# Side-chain swaps in a minibinder for a glycosyltransferase-like protein

The target was a glycosyltransferase subfamily 4-like N-terminal domain-containing protein: MFKVLHIWNTAGVASIIGKYMDRIYGTKSYIMMRRSFDKFGLTTYGDCFNDRAKLFLLRSLWKAKDFSLIHIHSLDKLVPVIRFLYPKKPIILHYHGSDIRGRWKEKRKYYSKADKVFVSSPDLLEGFKNEEAIYIPNPVDTELFYPRGIQRLRKAFHIYYNANDIAEILAKRYNLELVVHNREKEPIPYRKLGEILSKYEYYIDVKRSEGKVIKAISKTALEALACGCKVIKYDGEILKELPLENMPEEVIERIWLVYKDLIL

The starting design was a 79-residue minibinder: MKLKKPTIRIIRNTPDGPETMILKFEDDDPLPVEETAKQLKVSERVNFEPESSTIVSFFDEDGNEVVRVKGENKDEEED

Backbone model:
């Protein structure tokens, strides 16, 4: 039985990977997340713990003993510790965005200790030397995000991320009413997000971080595409369908090939 | 006992000599050290290589060793 421990569940990606990997390849995946950091219910597969940071750390180090491979999401500081405790155990370090963007030199002391480094979007490769990191597209859970066959509002849905000014410009450009959702005021349960997205013809995918527009397609935008929304990017380009590379089966196959290479 | 700012020392004895890692916690969230140490003892072996052992020590903020846990190999017969 090939056993994979996922430590942390950034954007729910570990849950999706574990669920589809177990289903397709017969693995045994275990996802660990802290409940206080999972307020939207992104841990659809795995366990949330009420632990404070110290206890969660110790629990994850302890749990790692029972697994064939350790897949760490975002928490790169754990890599040297796990490497110390389990010198021969394969470690994958998986970055998802702000956990590495602009910090490649600073974080080299951590990711240099992993056997493989994954990044969830192509722009994150920018600061890595050739072959230091592998682009692994975010999988979309097509069991949660699918077209519902309902009549859509001719409106653009936008989840606020420091870029409402750009979202307004894009909505006006396409003569669309803009509906802005502020997740800080009203959380959207993850299991309800697909239903909400399915009500709209368009989703506007624009985010700003540290004063700069993020040029990567967000996971929510991919989820909107899976729901049948048209997605308007930061530059005004319209995407109409979920790319094949983001289908869970395609992503899982790519990850599985890496898992096999590290175990064998 | 709960420690607010523990230091955790992990010693892994290898064929090439001991290797040490120090984990320091600066936040005030208390760690239930004795209960944590009991779970480490009861649960499982912490040694994953035949020629090594692991010792985990918990120190209070004054540097006193409060709890020590030594890892044991758990052999399974046939598997």
């Amino acid at each position: 039985m090939f056993k994979v421990l996922h430590i942390w569940n950034t954007a729910g990606v570990a849950s999706i990977i574990g669920k589809y990997m177990d289903r397709i390849y017969g693995t045994k995946s275990y996802i660990m997340m802290r409940r206080s950091f999972d307020k939207f219910g992104l841990t659809t597969y795995g366990d949330c713990f009420n632990d404070r940071a110290k206890l969660f750390l110790l629990r994850s180090l302890w749990k790692a003993k029972d697994f064939s491979l350790i897949h760490i999401h975002s928490l790169d500081k754990l890599v040297p510790v796990i490497r110390f405790l389990y010198p021969k155990k394969p470690i994958i370090l998986h970055y998802h965005g702000s956990d590495i963007r602009g910090r490649w030199k600073e974080k080299r002391k951590y990711y240099s200790k992993a056997d493989k480094v994954f990044v969830s979007s192509p722009d994150l490769l920018e600061g890595f030397k050739n072959e230091e990191a592998i682009y692994i597209p975010n999988p979309v859970d097509t069991e949660l995000f699918y077209p519902r066959g309902i009549q859509r509002l001719r409106k653009a849905f936008h989840i606020y991320y420091n870029a409402n000014d750009i979202a307004e410009i894009l909505a006006k450009r396409y003569n669309l009413e803009l509906v802005v959702h502020n997740r800080e005021k009203e959380p959207i349960p993850y299991r309800k997000l697909g239903e909400i997205l399915s009500k709209y013809e368009y989703y506007i995918d624009v985010k700003r971080s540290e004063g700069k527009v993020i040029k990567a397609i967000s996971k929510t935008a991919l989820e909107a595409l899976a729901c049948g929304c048209k997605v308007i990017k930061y530059d005004g380009e319209i995407l109409k369908e979920l790319p094949l590379e983001n289908m869970p089966e395609e992503v899982i196959e790519r990850i599985w090939l890496v898992y096999k290479d590290l175990i064998l | 006992m709960k420690l607010k700012k523990p230091t955790i020392r992990i010693i892994r004895n290898t064929p090439d000599g001991p290797e040490t890692m120090i984990l320091k916690f600066e936040d005030d969230d208390p760690l239930p050290v004795e209960e944590t140490a009991k779970q480490l003892k009861v649960s499982e072996r912490v040694n994953f290589e035949p020629e090594s052992s692991t010792i985990v020590s918990f120190f209070d903020e004054d540097g006193n060793e409060v709890v020590r846990v030594k890892g044991e190999n758990k052999d399974e017969e046939e598997d």

The site on the target was mostly helical. It combined hydrophobic residues (Leu55, Leu58, Trp62, Val81, Phe84 and Leu85) with positively charged ones (Arg52, Lys54 and Lys65), and extended onto a loop carrying Tyr86 and Pro87. The binder met it with two strands, a helix and neighboring loops.

All structures here were computer models, and every effect on binding was predicted from them rather than measured. Each variant was built on and compared with the parent sequence, meaning the best design up to that point. Swaps always refer to the binder.

## D29M/L31K

The calculation disfavored D29M/L31K. In a binder loop, Asp29 had made a salt bridge to target Arg52, while Leu31 lay against target Lys54 and Leu58. The variant could not be placed reliably on the target. Removing an acid and adding a lysine beside positive residues may both have hurt.

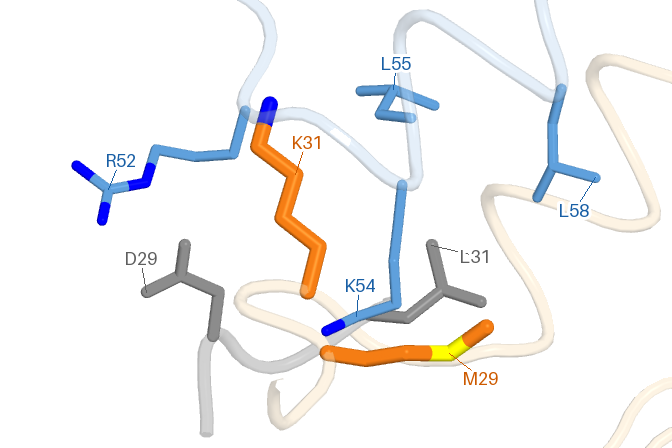
L31K and D29M on the parent's pose near target Arg52, Lys54 and Leu58, with old side chains in gray, new ones in orange and target residues in blue. Throughout, dashed lines are the polar contacts of just the one model drawn; the text follows the consensus of the predictions, so the two can differ.

## E49L

E49L made no appreciable difference and was not kept. Glutamate and leucine both rested against target Pro87, suggesting that this loop contact did not depend on charge.

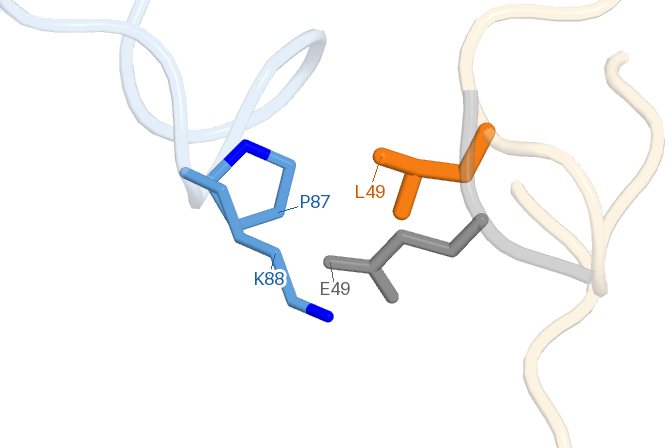
E49L beside target Pro87 and Lys88.

## R12M/S43A

R12M/S43A was disfavored. Arg12, on the binder's first strand, had leaned on target Phe84 and Pro87 and hydrogen-bonded to the Phe84 backbone, whereas Ser43 in the binder helix only grazed target Trp62. No dependable pose emerged. Methionine cannot donate arginine's hydrogen bond, a plausible cost, though the swaps were not separated.

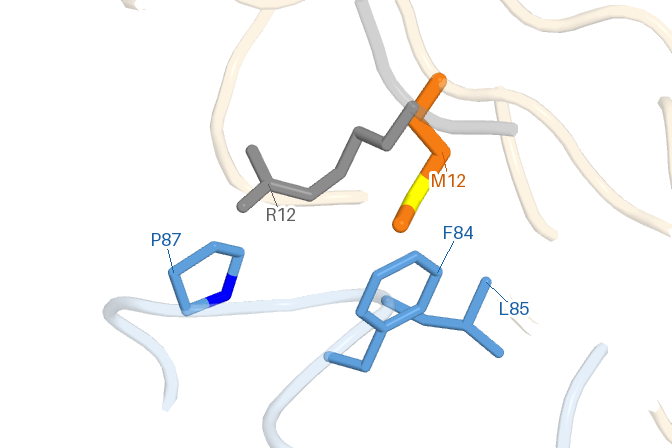
R12M on the parent's pose, with target Phe84, Leu85 and Pro87.

## F25M

The single swap F25M was disfavored by the calculation. The binder's loop residue Phe25 had covered target Lys54 and Leu57, and with methionine the model of the complex became uncertain. A rigid ring may suit lysine's hydrocarbon stem better than a flexible chain does.

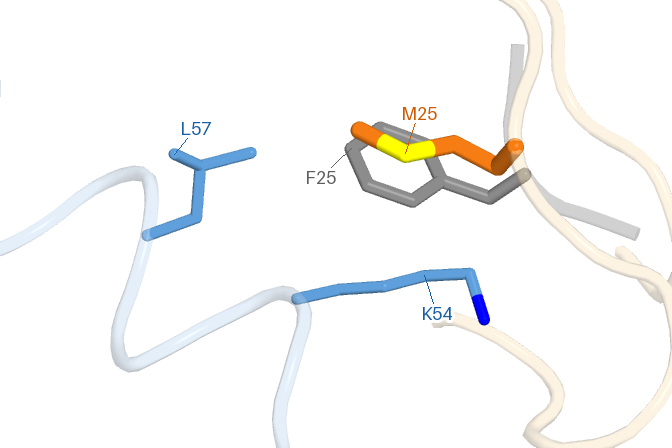
F25M next to target Lys54 and Leu57.

## F25W/E44W

Introducing two tryptophans, F25W/E44W, was disfavored. One enlarged the ring facing target Lys54 and Leu57. The other replaced binder Glu44, a loop residue with a backbone hydrogen bond to target Lys65 and a negative charge near target Asp66. Bulk may have outweighed any relief of repulsion, but there was no trustworthy pose to check.

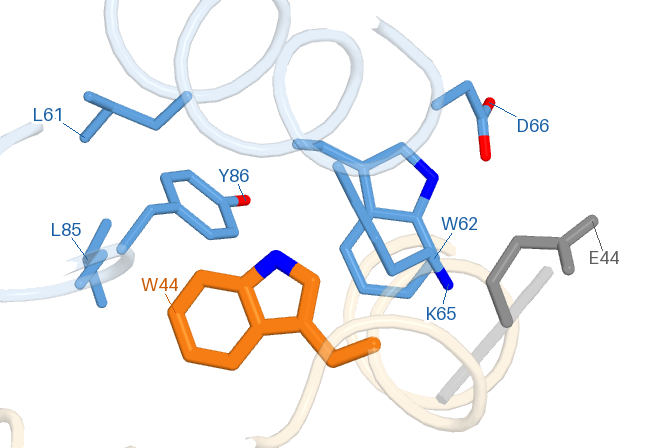
E44W overlaid on the parent's pose near target Trp62, Lys65 and Asp66.

## R12S

The calculation disfavored R12S, and the binder's position became unclear. Serine is probably too short to reach the backbone of target Phe84 or cover Pro87 as arginine had. This lone swap indicated that binder Arg12 mattered in its own right.

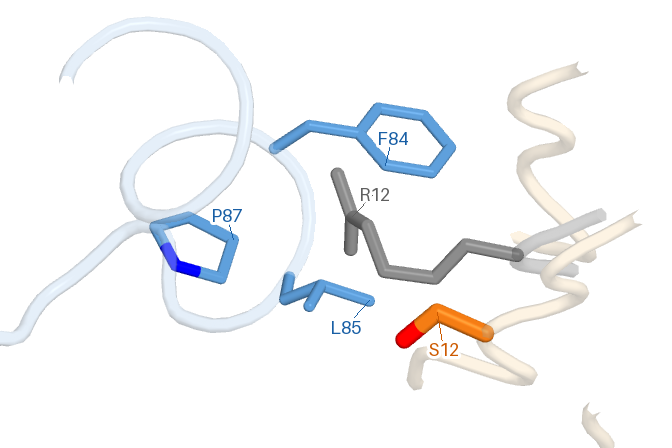
R12S facing target Phe84, Leu85 and Pro87.

## F25W/D29Q

F25W/D29Q was strongly disfavored. Glutamine kept binder position 29 polar but lacked the charge that had paired with target Arg52, while tryptophan added bulk near target Lys54. With no convincing model of the complex, the loss could not be divided between them.

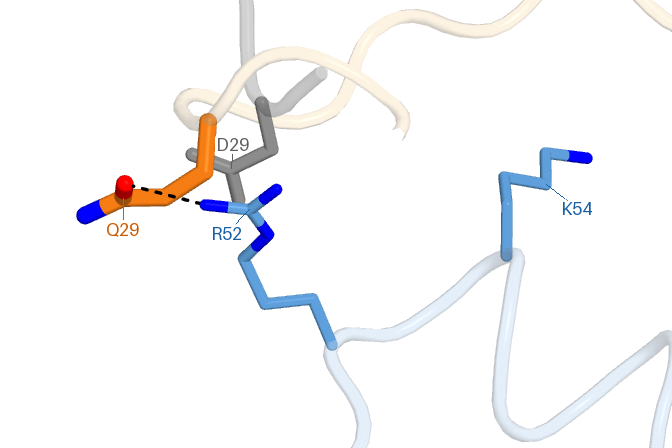
D29Q with target Arg52 and Lys54.

## L31F/F48Y

The loop swaps L31F/F48Y were disfavored. A ring replaced the leucine against target Lys54 and Leu58, and a hydroxyl was added to the ring touching target Tyr86. Crowding was one possible cause, although the new contacts could not be established.

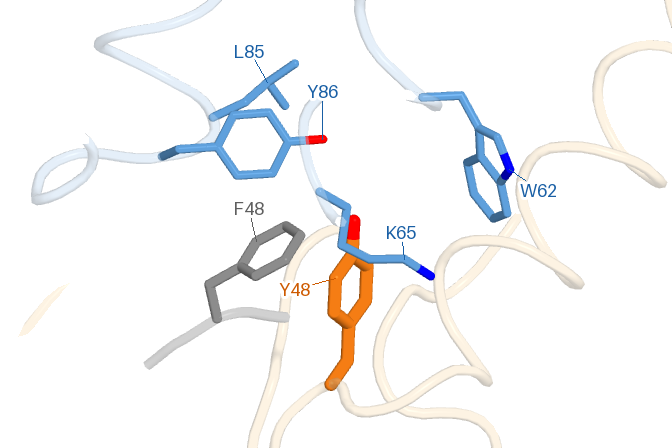
F48Y on the parent's pose among target Trp62, Lys65, Leu85 and Tyr86.

## F25D

F25D was disfavored and gave no reliable pose. Aspartate could in principle pair with target Lys54, but it sacrificed the nonpolar surface that had met Lys54 and Leu57. Taken with the methionine and tryptophan variants, this suggested a preference for phenylalanine's particular size and shape.

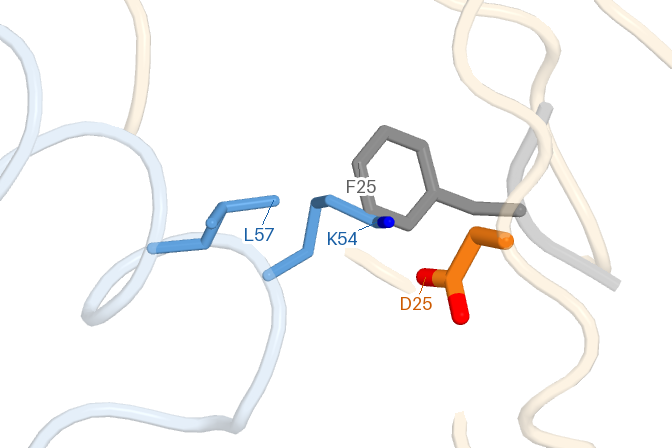
F25D beside target Lys54 and Leu57.

## M21Y/S43M

The calculation disfavored M21Y/S43M. Met21, on the binder's second strand, had nestled against target Val81 and Phe84, and binder Ser43 sat at the edge of target Trp62. Both replacements were larger and may have fitted poorly, but the pose was too uncertain to tell.

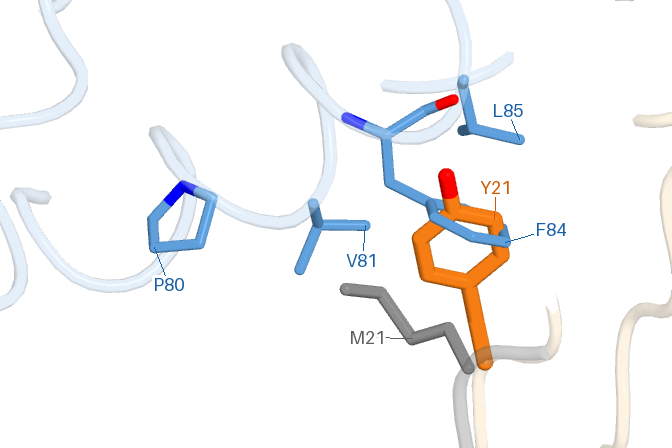
M21Y placed on the parent's pose near target Val81 and Phe84.

## L31A/V46E

L31A/V46E was heavily disfavored. Alanine shortened the side chain that had reached target Lys54 and Leu58, and glutamate put a charge where the binder's loop residue Val46 had met target Trp62. The model found no clear placement, perhaps because two nonpolar contacts were undermined together.

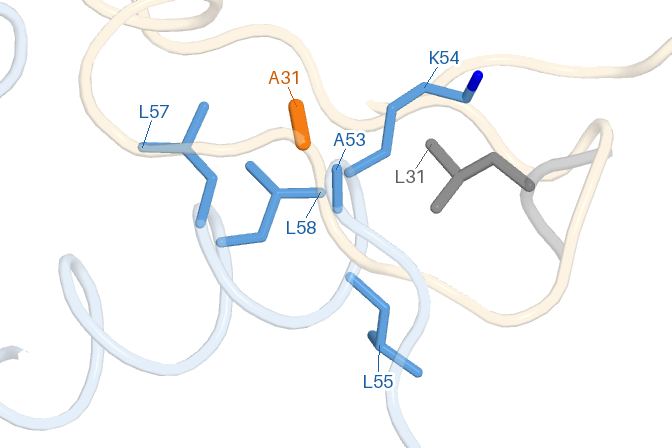
L31A on the parent's pose, with target Lys54, Leu55 and Leu58.

## T36A/E44G

The calculation strongly favored T36A/E44G, which replaced the starting design as the parent sequence. In the binder helix, Thr36 had only brushed target Leu55 and Leu58, whereas Ala36 made a backbone hydrogen bond to target Trp62. Binder Gly44 gave up the backbone bond to target Lys65 in this model, but also removed the negative charge near target Asp66.

A smaller residue may have let the helix settle closer, while glycine may have eased repulsion and freed the loop. Neither swap was tested alone, so the gain belonged to the pair.

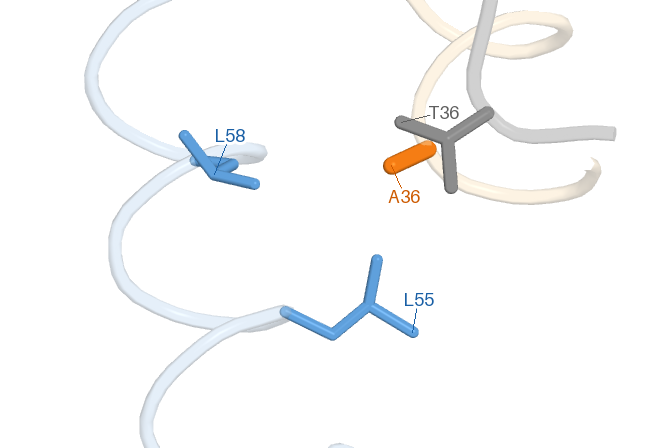
T36A near target Leu55 and Leu58.

## M21I/R45K

Against the new parent sequence, M21I/R45K was disfavored. Isoleucine retained methionine's contacts with target Val81 and Phe84. In the binder loop, however, Arg45 had touched target Lys65 and formed a salt bridge with Asp66, and Lys45 found no lasting partner. Binder Asn47 also lost its backbone bond to Lys65. Keeping the charge was apparently not enough to preserve the loop's contacts in this variant.

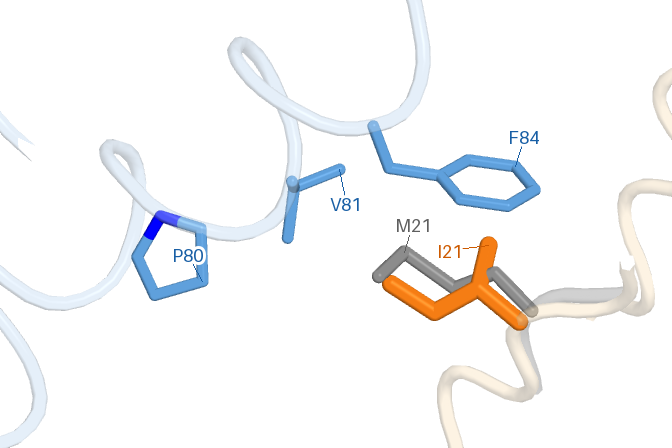
M21I against target Pro80, Val81 and Phe84.

## F48Y

On its own, F48Y was neither favored nor disfavored, and was not carried forward. Phenylalanine had contacted target Trp62, Leu85 and Tyr86, while tyrosine contacted Lys65 and Tyr86. Binder Asn47 lost its bond to Lys65 and binder Glu49 left target Pro87, with no evident net cost. This hinted that L31F had been the liability in L31F/F48Y, although the parent sequence differed.

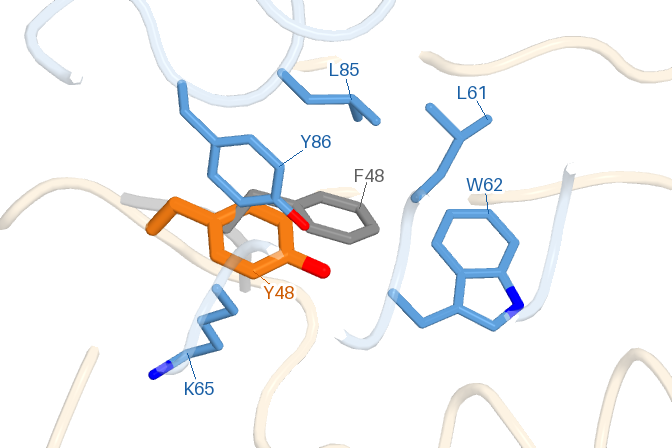
F48Y surrounded by target Trp62, Lys65, Leu85 and Tyr86.

## I10M

I10M was favored by the calculation and joined the parent sequence. On the binder's first strand, isoleucine had touched target Phe84 and Leu85, while methionine touched only Leu85. The contacts alone did not explain the gain.

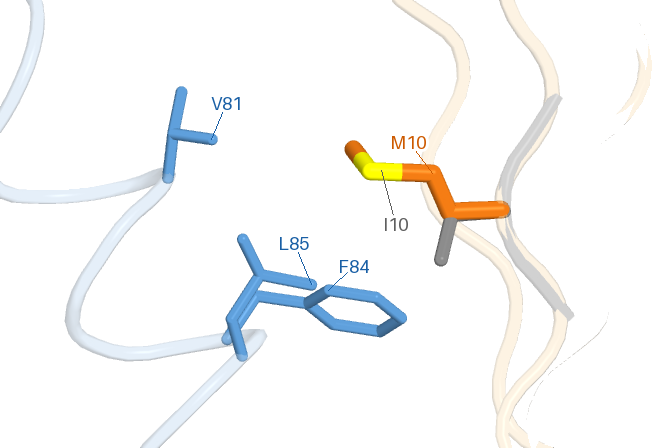
I10M near target Val81, Phe84 and Leu85.

## N47E/F58W

The calculation strongly disfavored N47E/F58W. On the binder's third strand, tryptophan pressed against target Leu58, which phenylalanine had scarcely reached. But binder Glu47 and Gly44 lacked the backbone bonds to target Lys65 seen in the latest parent sequence, and binder Ala36 and Arg45 lost their respective hydrogen bond and packing with target Trp62. The larger ring or the new charge may have displaced the helix and loop.

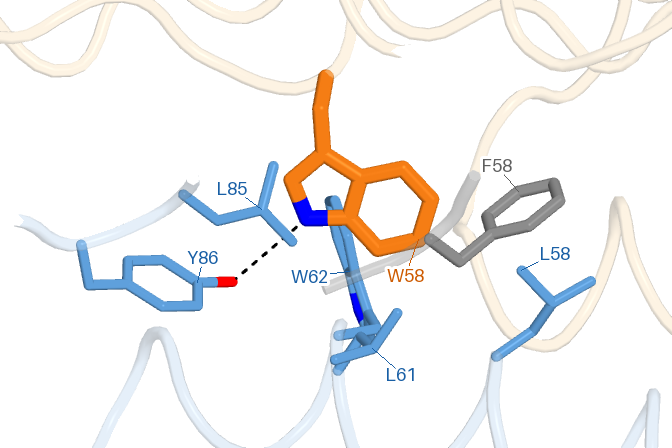
F58W near target Leu58, Trp62 and Leu85, with the parent binder laid onto the variant's pose.

## M10V/R45V

M10V/R45V was favored, and both swaps were kept. Binder Val10 touched target Phe84 in place of Leu85. Binder Val45 preserved arginine's packing against target Trp62 and Lys65, shedding both the salt bridge to Asp66 and a like-charge encounter with target Lys63.

Other contacts shifted too. Backbone bonding to target Lys65 passed from binder Gly44 and Asn47 to Ser43, and binder Phe48 reached that lysine. Binder Asp27 gained a backbone bond to target Lys54, while binder Arg12 lost its bond to Phe84. The compact valines may have allowed a better overall fit, but neither could be credited separately.

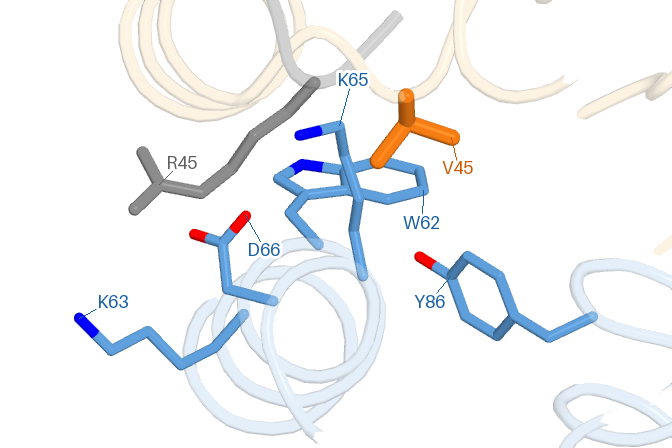
R45V beside target Trp62, Lys63, Lys65 and Asp66.

## The final design and what the target wants

The best design carried I10V/T36A/E44G/R45V. It was strongly favored over the start and had a confidently predicted interface.

Its sequence was: MKLKKPTIRVIRNTPDGPETMILKFEDDDPLPVEEAAKQLKVSGVVNFEPESSTIVSFFDEDGNEVVRVKGENKDEEED

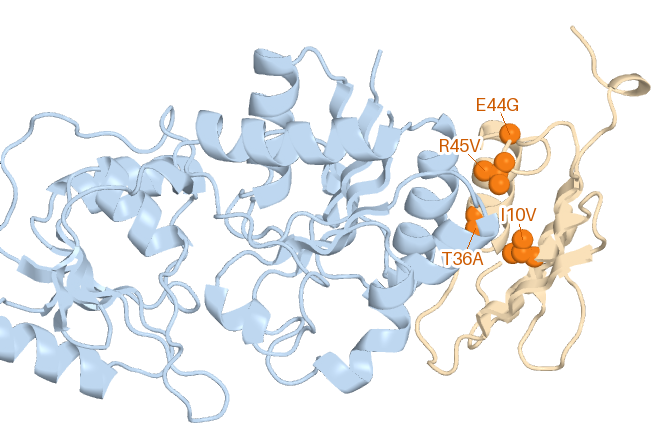
The final complex, with the target in pale blue, the binder in pale orange and side chains that differ from the start as orange spheres.

The predictions favored nonpolar coverage of the target's helices, with acidic partners for Arg52 and Lys54. Binder Asp29 and Asp27 supplied those charges, Phe25 and Leu31 lay along Lys54, and Ile8 met target Leu58. Around target Val81 and Phe84, the preferred design used aliphatic side chains at binder positions 10, 21 and 23, plus the long Arg12, whose packing persisted without its hydrogen bond.

Near target Trp62 and Lys65, the calculation favored a combination of small residues at binder positions 36 and 44 and valine at 45, alongside Leu40 and an aromatic ring at 48. It disfavored replacing binder Arg12 or Phe25, as well as paired swaps that neutralized Asp29, altered Leu31, enlarged positions 21 and 43, or put an acid at 46 or 47.